User: The target is the DUF5615 domain-containing protein from Parafilimonas terrae.

Target sequence: MKVLLDEQLPLKLKYRFMPEIEISTVRDENWLGVKNGMLIQMALKHGFSVFITNDHNLLHFQQKLAVLNILFINLNLPSNRYEELLPVILILKEWLLKNKENISDLISTKNYLVYPNGFLSDQP

Starting binder: MSAPERLLALLREAVRRSGSVDEKIARGEEIIREHPPKSEDEAADITVEIYEARQALRREEGGGGDEEEENEERKRFDRALFELLVQ

Modelled complex:
């Protein structure tokens, strides 16, 4: 499992996934400004299997994204500030660690998740 | 100067001095052992600041050289530094 953080997310979040999860950012890969379709193609070519974003425009493209072999996770939060993202990021980290051996099965079943749905179903 | 500011200042100086990636990691290890961060959040803060400082230093040096080797060096240093900060 290799995770890519979208460009609007603060770089500091990457270090909250490390070292347990292999992770990079659009900025760290020098892919800033690459459009979403090309960005996902590049991510797949470079071995990424999970893409995390807070871009609410992508909520309108779920069917188009559903054919891609990558797990899309949209945080669906009103802020890109680190302090407001962090509680959800920590929940997501634990969820990814619990499911790391099953990422391919998740992609095949439903490759698109929107917080808080999907993550709440993993906890009693 | 606060403890996080002292740690950051010492690390900035350590990465600015010439040396291999391994030499810079060794300097960082000594500094972090004596001035450990108090939380993962602080460790993440320090790592981001050092990332930015190294990018600024690379721009001052003209940014020449093999881009692939620079990327591999950057990734190796970045990981090693963060791992020292969160041990």
């Amino acid at each position: 499992m290799k995770v890519l953080l979208d460009e609007q997310l603060p770089l500091k979040l990457k270090y909250r996934f490390m070292p347990e999860i292999e992770i990079s950012t659009v900025r760290d890969e020098n892919w800033l400004g690459v459009k979403n379709g090309m960005l996902i193609q590049m991510a797949l070519k470079h071995g990424f299997s999970v893409f995390i974003t807070n871009d609410h425009n992508l909520l309108h493209f779920q069917q188009k994204l559903a054919v891609l072999n990558i797990l899309f996770i949209n945080l669906n939060l009103p802020s890109n500030r680190y302090e407001e993202l962090l509680p959800v990021i920590l929940i997501l980290k634990e969820w990814l660690l619990k499911n790391k051996e099953n990422i391919s099965d998740l992609i095949s079943t439903k490759n698109y998740l929107v917080y808080p749905n999907g993550f709440l179903s993993d906890q009693p | 100067m606060s403890a996080p500011e002292r740690l950051l200042a010492l690390l900035r100086e350590a990465v600015r001095r010439s040396g291999s990636v391994d030499e810079k990691i060794a300097r960082g290890e000594e500094i972090i052992r004596e001035h450990p961060p108090k939380s993962e959040d602080e460790a993440a803060d320090i790592t981001v600041e050092i990332y930015e400082a190294r990018q600024a230093l690379r721009r001052e040096e003209g940014g020449g050289g093999d881009e692939e080797e620079e990327n591999e060096e950057r990734k190796r240093f970045d990981r090693a530094l963060f791992e020292l900060l969160v041990q």

Expert: Nothing here is measured in a lab; every structure and every effect is a computational prediction.

User: How does predicted binding shift, if at all, with Arg79Lys and Phe82Leu? In the binder's fourth helix, Arg79 rests against target Met18, and Phe82 against target Tyr15 and Met18.

Expert: It shifts sharply downward, and no reliable complex emerges. Both side chains shrink, perhaps leaving this greasy patch poorly covered, but their effects can't be separated.

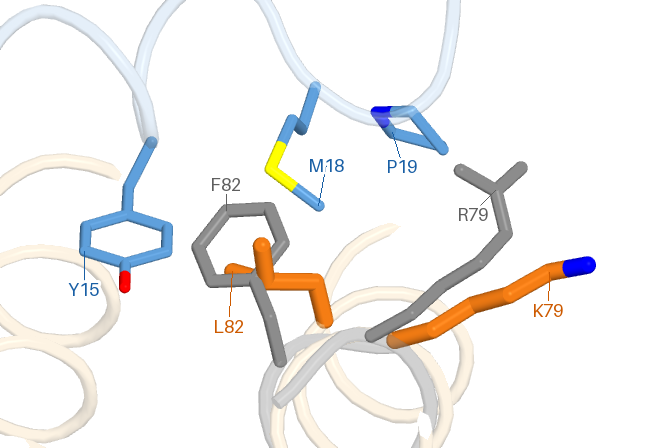
Phe82Leu and Arg79Lys by target Tyr15, Met18 and Pro19, with old side chains gray, new ones orange and target residues blue. Each close-up shows one of several predicted models, with close polar atoms joined by dashes; the text goes by what most predictions agree on, which may be fewer bonds.

User: Say what Asp41Leu, Tyr51Asp and Phe82Asp do to the interaction. Binder Asp41 forms salt bridges with target Lys12 and Arg16 and hydrogen-bonds to target Tyr82. Tyr51 touches target Leu11 and hydrogen-bonds to Asp28, while Phe82 covers Tyr15 and Met18.

Expert: They loosen it greatly in the prediction, leaving the binder's position uncertain. Plausibly, leucine forfeits the salt bridges while the aspartates put charge against nonpolar surfaces.

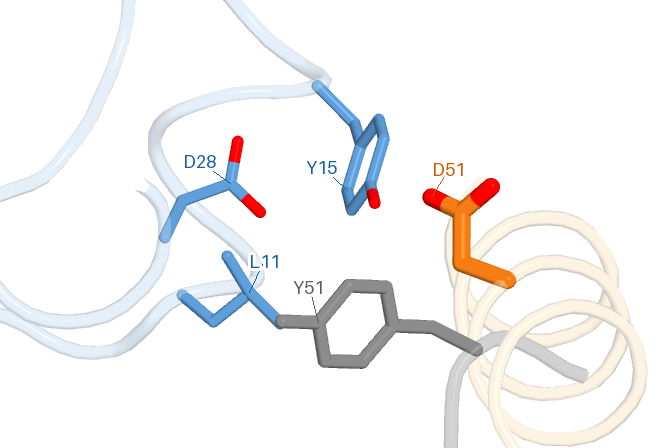
Tyr51Asp, overlaid on the earlier pose, with target Leu11, Tyr15 and Asp28.

User: Is complex formation favoured or disfavoured by Pro4Phe? Pro4, in the binder's first helix, has no lasting target contact.

Expert: Neither; predicted formation is about the same. Phenylalanine also stays clear of the target. The starting binder remains the working design.

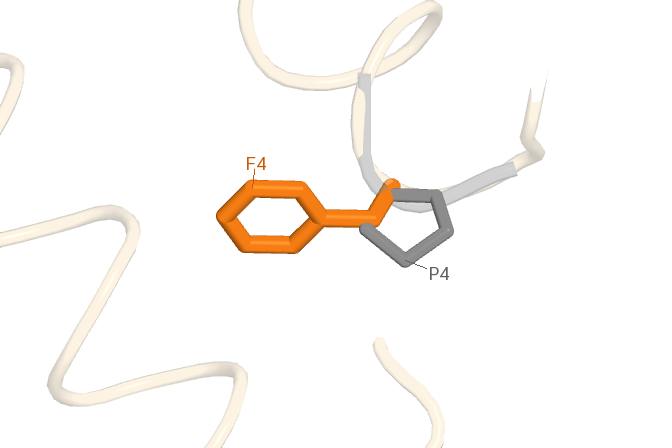
Pro4Phe, with no target residue near enough to draw.

User: Give a verdict on Asn71Gln with Asp78Phe: tighter, looser or the same? In helix four, Asn71 grazes target Asn30. Asp78 forms a salt bridge with target Lys14, and both hydrogen-bonds to and leans on Tyr15.

Expert: Much looser, as modelled, with no dependable pose. Phenylalanine can make neither of Asp78's polar bonds, a likely cause, though Gln71 may contribute.

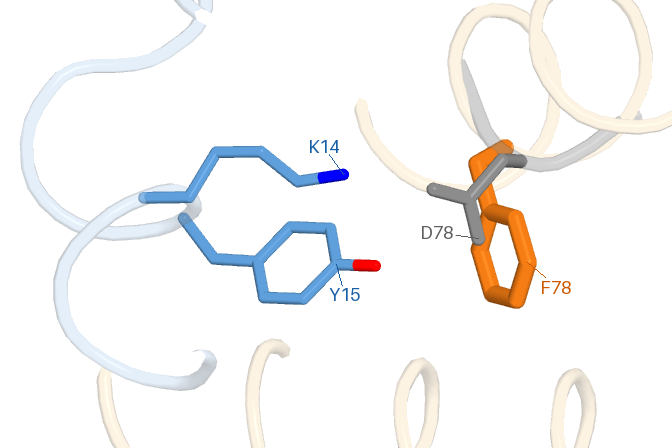
Asp78Phe, overlaid on the earlier pose, with target Lys14 and Tyr15.

User: Is Asp41Gln alone harmful or helpful? This is the helix-three aspartate that engages target Lys12, Arg16 and Tyr82.

Expert: Predicted to be very harmful; the mutant has no convincing placement. Glutamine can hydrogen-bond but is longer and neutral, suggesting that these two positive target residues need a compact, negative partner.

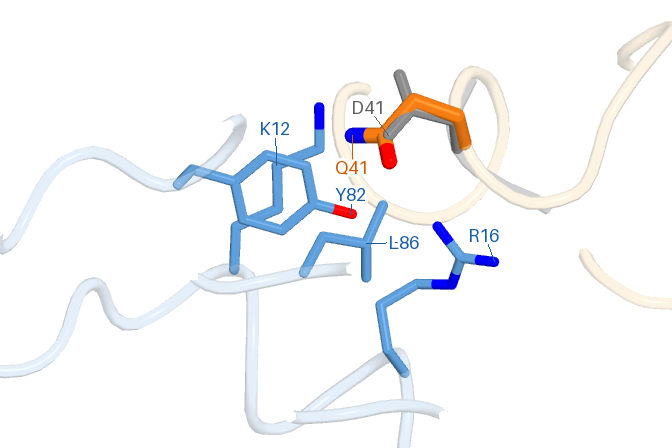
Asp41Gln, overlaid on the earlier pose, with target Lys12, Arg16, Tyr82 and Leu86.

User: How does binding shift with Thr47Trp, Val48Glu and Asp78Leu? Binder Thr47 touches target Tyr15, Val48 nestles among Leu11, Lys12 and Tyr15, and Asp78 bonds to Lys14 and Tyr15.

Expert: Far downward in the prediction, with no trustworthy complex. Crowding by tryptophan, a buried glutamate and the loss of Asp78's bonds are all possible causes.

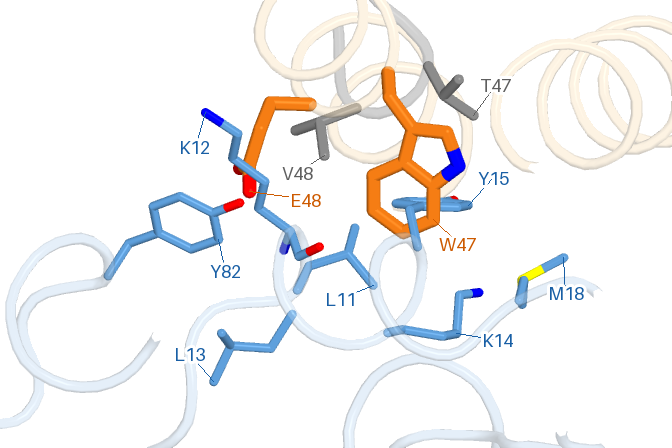
Val48Glu and Thr47Trp, overlaid on the earlier pose, with target Leu11 through Tyr15, Met18 and Tyr82.

User: What does Val48Trp alone do, where valine meets target Leu11, Lys12 and Tyr15?

Expert: It greatly loosens the predicted interaction, and the docking becomes uncertain. Tryptophan is hydrophobic too, but probably too large for this spot on the target's helix.

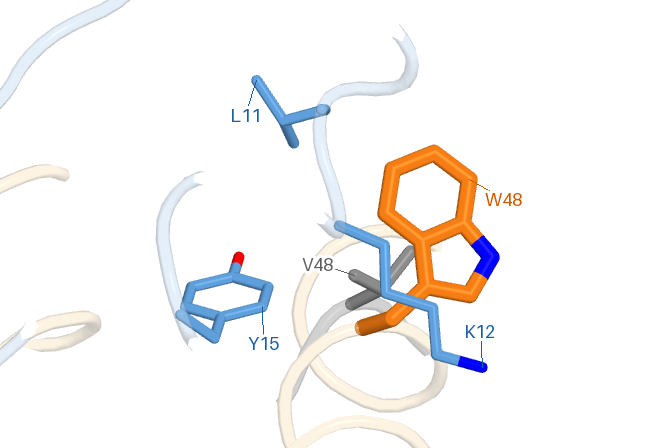
Val48Trp with target Leu11, Lys12 and Tyr15.

User: Is the complex favoured or disfavoured by Arg79Tyr, replacing the arginine that lies against target Met18?

Expert: Strongly disfavoured, by prediction, with no settled pose. A rigid ring may fit beside this target loop less well than arginine's long, flexible chain.

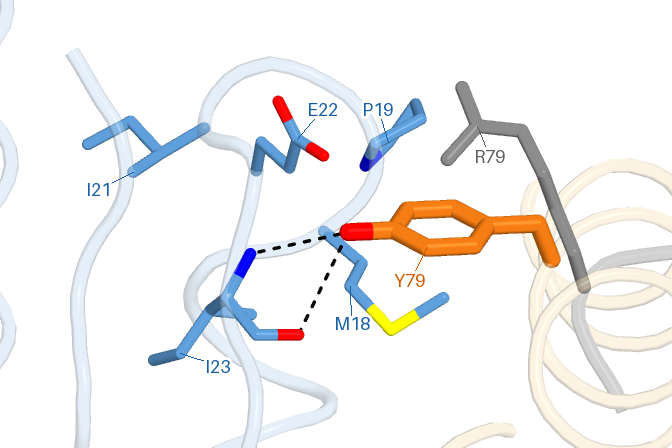
Arg79Tyr with target Met18, Pro19, Ile21, Glu22 and Ile23.

User: Tighter, looser or the same with Glu40Asp, Glu52Arg and Arg74Tyr? Binder Glu40 pairs with target Arg16, and Glu52 brushes Arg27. Arg74 forms a salt bridge with target Asp28 and hydrogen-bonds to its backbone.

Expert: Far looser, as computed, without a credible arrangement. Asp40 has less reach, Arg52 may repel target Arg27, and Tyr74 cannot form a salt bridge; any could matter.

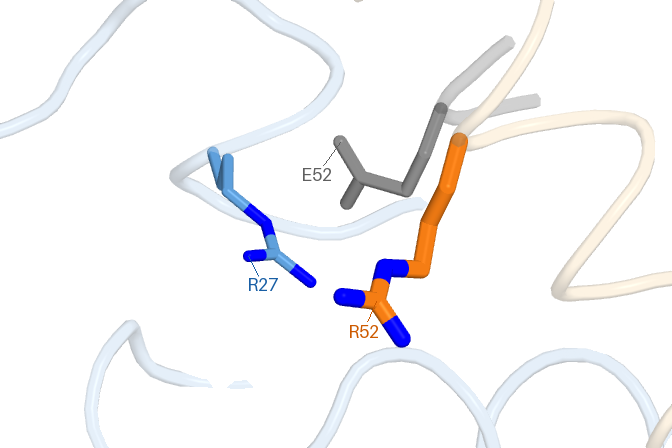
Glu52Arg, overlaid on the earlier pose, with target Arg27.

User: Are Glu40Asp and Asp41Asn harmful or helpful? Both original residues pair with target Arg16, and Asp41 also binds Lys12 and Tyr82.

Expert: Very harmful in the prediction, which finds no reliable pose. Asparagine keeps aspartate's size without its charge, consistent with charge mattering here, although Asp40 clouds the comparison.

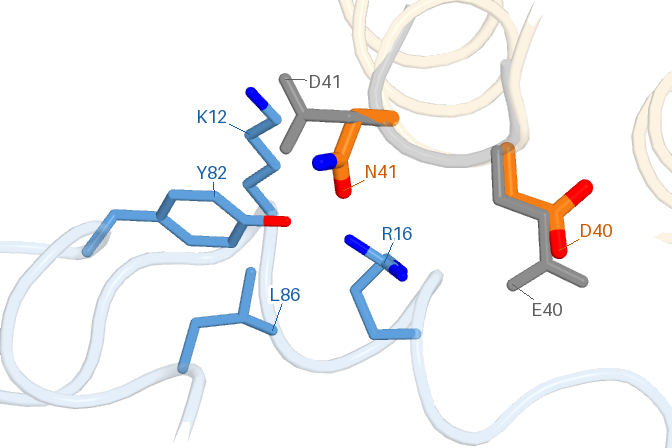
Asp41Asn and Glu40Asp, overlaid on the earlier pose, with target Lys12, Arg16, Tyr82 and Leu86.

User: Which way does binding shift with Asp45Trp and Tyr51Ile? In helix three, Asp45 lies against target Lys12 in a salt bridge, and Tyr51 contacts Leu11 and Asp28.

Expert: Steeply downward, as modelled, and the binder's placement is unclear. The pair removes an acid and a hydroxyl, so lost polar bonds are a reasonable guess.

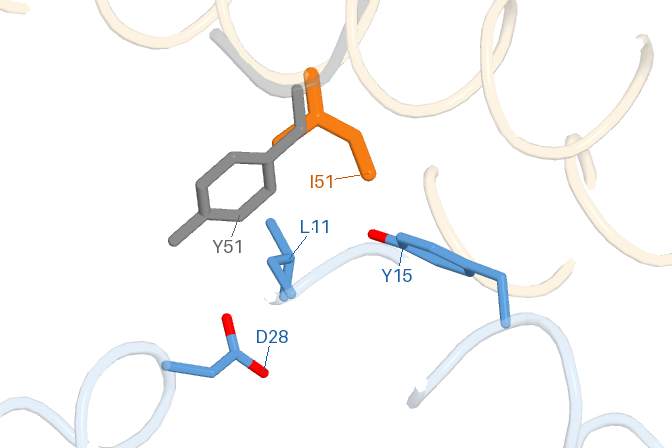
Tyr51Ile, overlaid on the earlier pose, with target Leu11, Tyr15 and Asp28.

User: Say what Arg79Gln does, again at the binder position touching target Met18.

Expert: It loosens the predicted interaction, though less drastically than tyrosine. Glutamine still touches Met18, so the contacts don't explain the drop. Arginine's length or its guanidinium tip may matter.

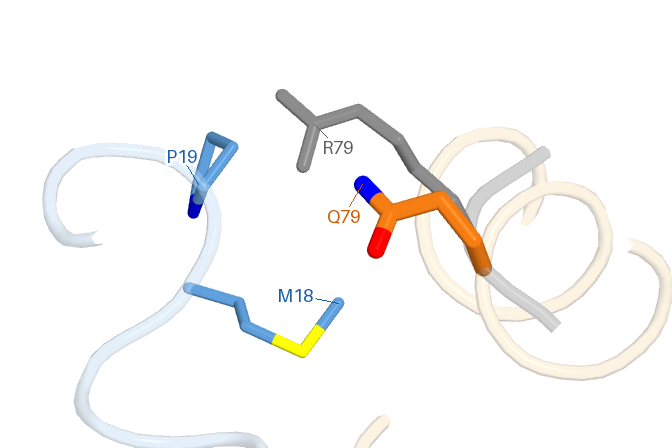
Arg79Gln with target Met18 and Pro19.

User: Is formation favoured or disfavoured by Arg74Lys with Phe82Ile? Binder Arg74 holds target Asp28, and Phe82 sits on Tyr15 and Met18.

Expert: Heavily disfavoured in the prediction, with no well-defined complex. Every mutant lacking Phe82 fares badly, hinting that its broad ring suits this patch, but each carries another substitution too.

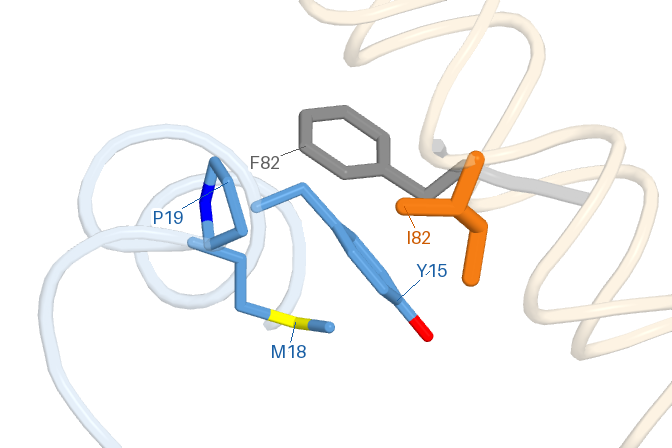
Phe82Ile with target Tyr15, Met18 and Pro19.

User: What is the verdict on Asp41Lys, at the aspartate bonded to target Lys12, Arg16 and Tyr82?

Expert: Much looser predicted binding, with no dependable pose. Lysine probably repels Lys12 and Arg16, and like leucine, glutamine and asparagine, it cannot replace the salt bridges. The working design is still the starting binder.

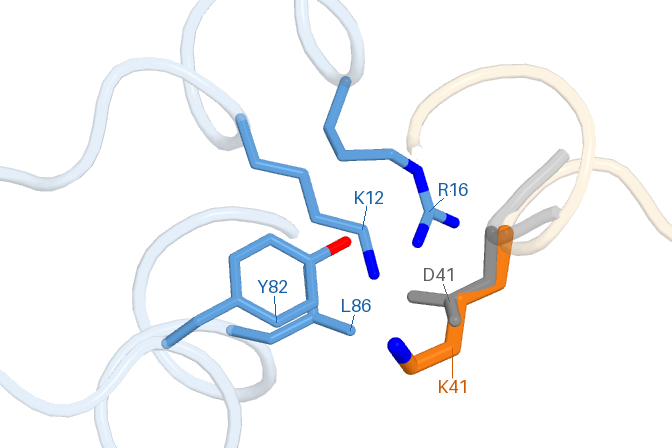
Asp41Lys, overlaid on the earlier pose, with target Lys12, Arg16, Tyr82 and Leu86.

User: Is Val86Leu harmful or helpful? Binder Val86, at the end of helix four, makes no consistent target contact.

Expert: Helpful, by prediction. Leucine reaches target Pro19, and binder Asn71 gains a hydrogen bond to target Asn30. The extra length probably extends the nonpolar contact along the target's loop. This becomes the working design.

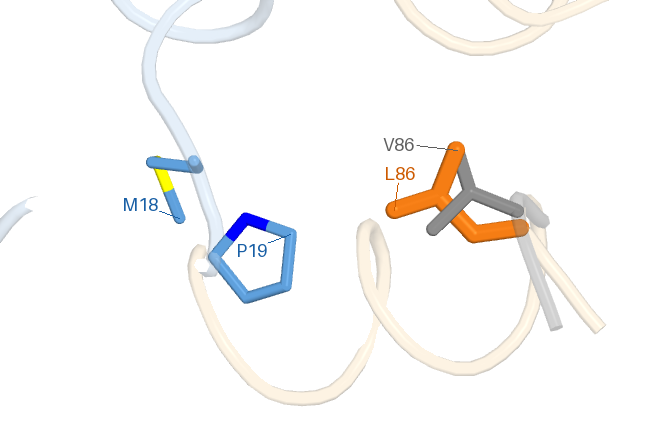
Val86Leu with target Met18 and Pro19.

User: How does binding shift from there with Lys24Ala, Thr47Ser and Gln55Glu? Lys24, in helix two, has no regular target contact. In helix three, Thr47 touches target Tyr15 and Gln55 skims Arg27.

Expert: It shifts upward in the prediction, and all three are kept. Ala24 stays off the target, Ser47 still meets Tyr15, and Glu55 only skims Arg27. Binder Arg79 gains a hydrogen bond to target Pro19's backbone, while Arg74 loses its salt bridge with Asp28. Glu55 might attract Arg27, but this mutant cannot assign credit.

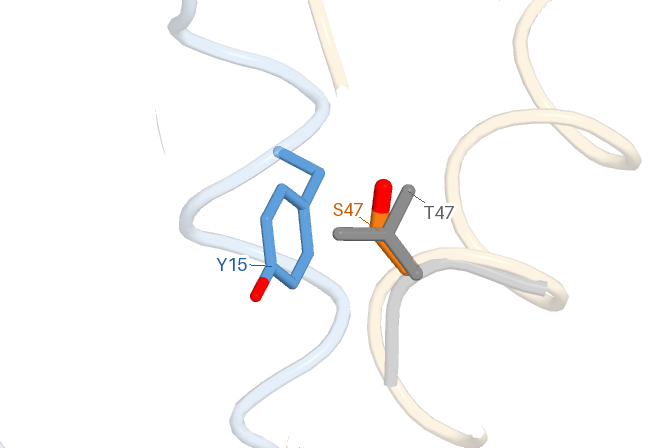
Thr47Ser with target Tyr15.

User: What do Pro4Phe and Glu72Ala do to the interaction? Neither binder residue, in helix one and helix four respectively, keeps contact with the target.

Expert: They tighten it, as modelled, and both join the working design. Neither new residue engages the target, so contacts offer no explanation. Pro4Phe alone is neutral in the starting binder, which points tentatively to Ala72 or the combination.

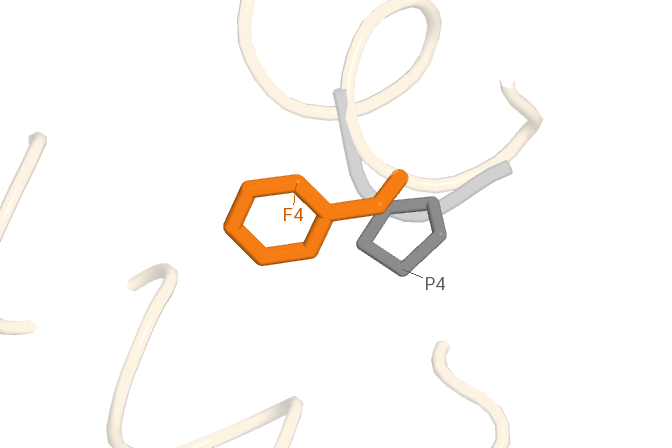
Pro4Phe, with no target residue close enough to show.

User: Is the complex favoured or disfavoured by Glu55Gln, which restores the original residue at the binder position skimming target Arg27?

Expert: Strongly disfavoured in the prediction, so Glu55 stays. Glutamine still grazes Arg27, but binder Arg79 loses its hydrogen bond to target Pro19. The two side chains are similar in size, so attraction between glutamate and Arg27 probably matters here, even with little direct contact.

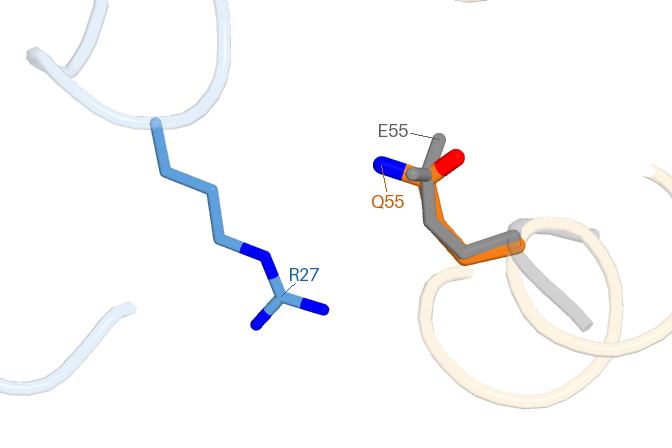
Glu55Gln with target Arg27.

User: Which design comes out best, and what does this target want?

Expert: The best carries Pro4Phe, Lys24Ala, Thr47Ser, Gln55Glu, Glu72Ala and Val86Leu. It is predicted to bind far better than the start, with a confidently modelled interface.

Final binder: MSAFERLLALLREAVRRSGSVDEAIARGEEIIREHPPKSEDEAADISVEIYEAREALRREEGGGGDEEEENAERKRFDRALFELLLQ

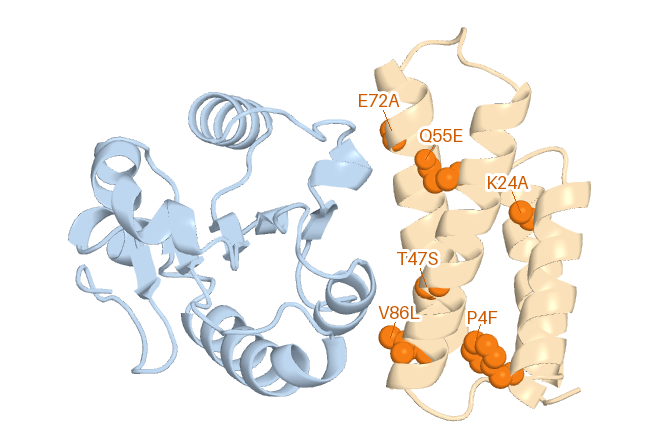
The final complex, with the target pale blue, the binder pale orange and substituted side chains as orange spheres.

The predictions favor acids facing the target's positive residues. Binder Asp41, against Lys12 and Arg16, is the clearest case, flanked by Glu40 and Asp45. Asp78 pairs with target Lys14, while Glu52 pairs with Arg27 and Glu55 lies nearby. The target's acids take other partners: binder Tyr51 hydrogen-bonds to Asp28, and Lys75 pairs with Glu29.

For packing, they favor small binder residues at 44, 47 and 48 against the target's Leu11, Lys12 and Tyr15. Toward the Met18 and Pro19 loop, they favor the binder's long Arg79, aromatic Phe82 and a leucine at 86. Support for Glu40, Asp45, Tyr51, Glu52, Asp78 and Phe82 rests on contacts and combined substitutions, so it is less certain.

They argue against removing the negative charge at binder position 41 or 55, putting bulk at 48, or replacing Arg79.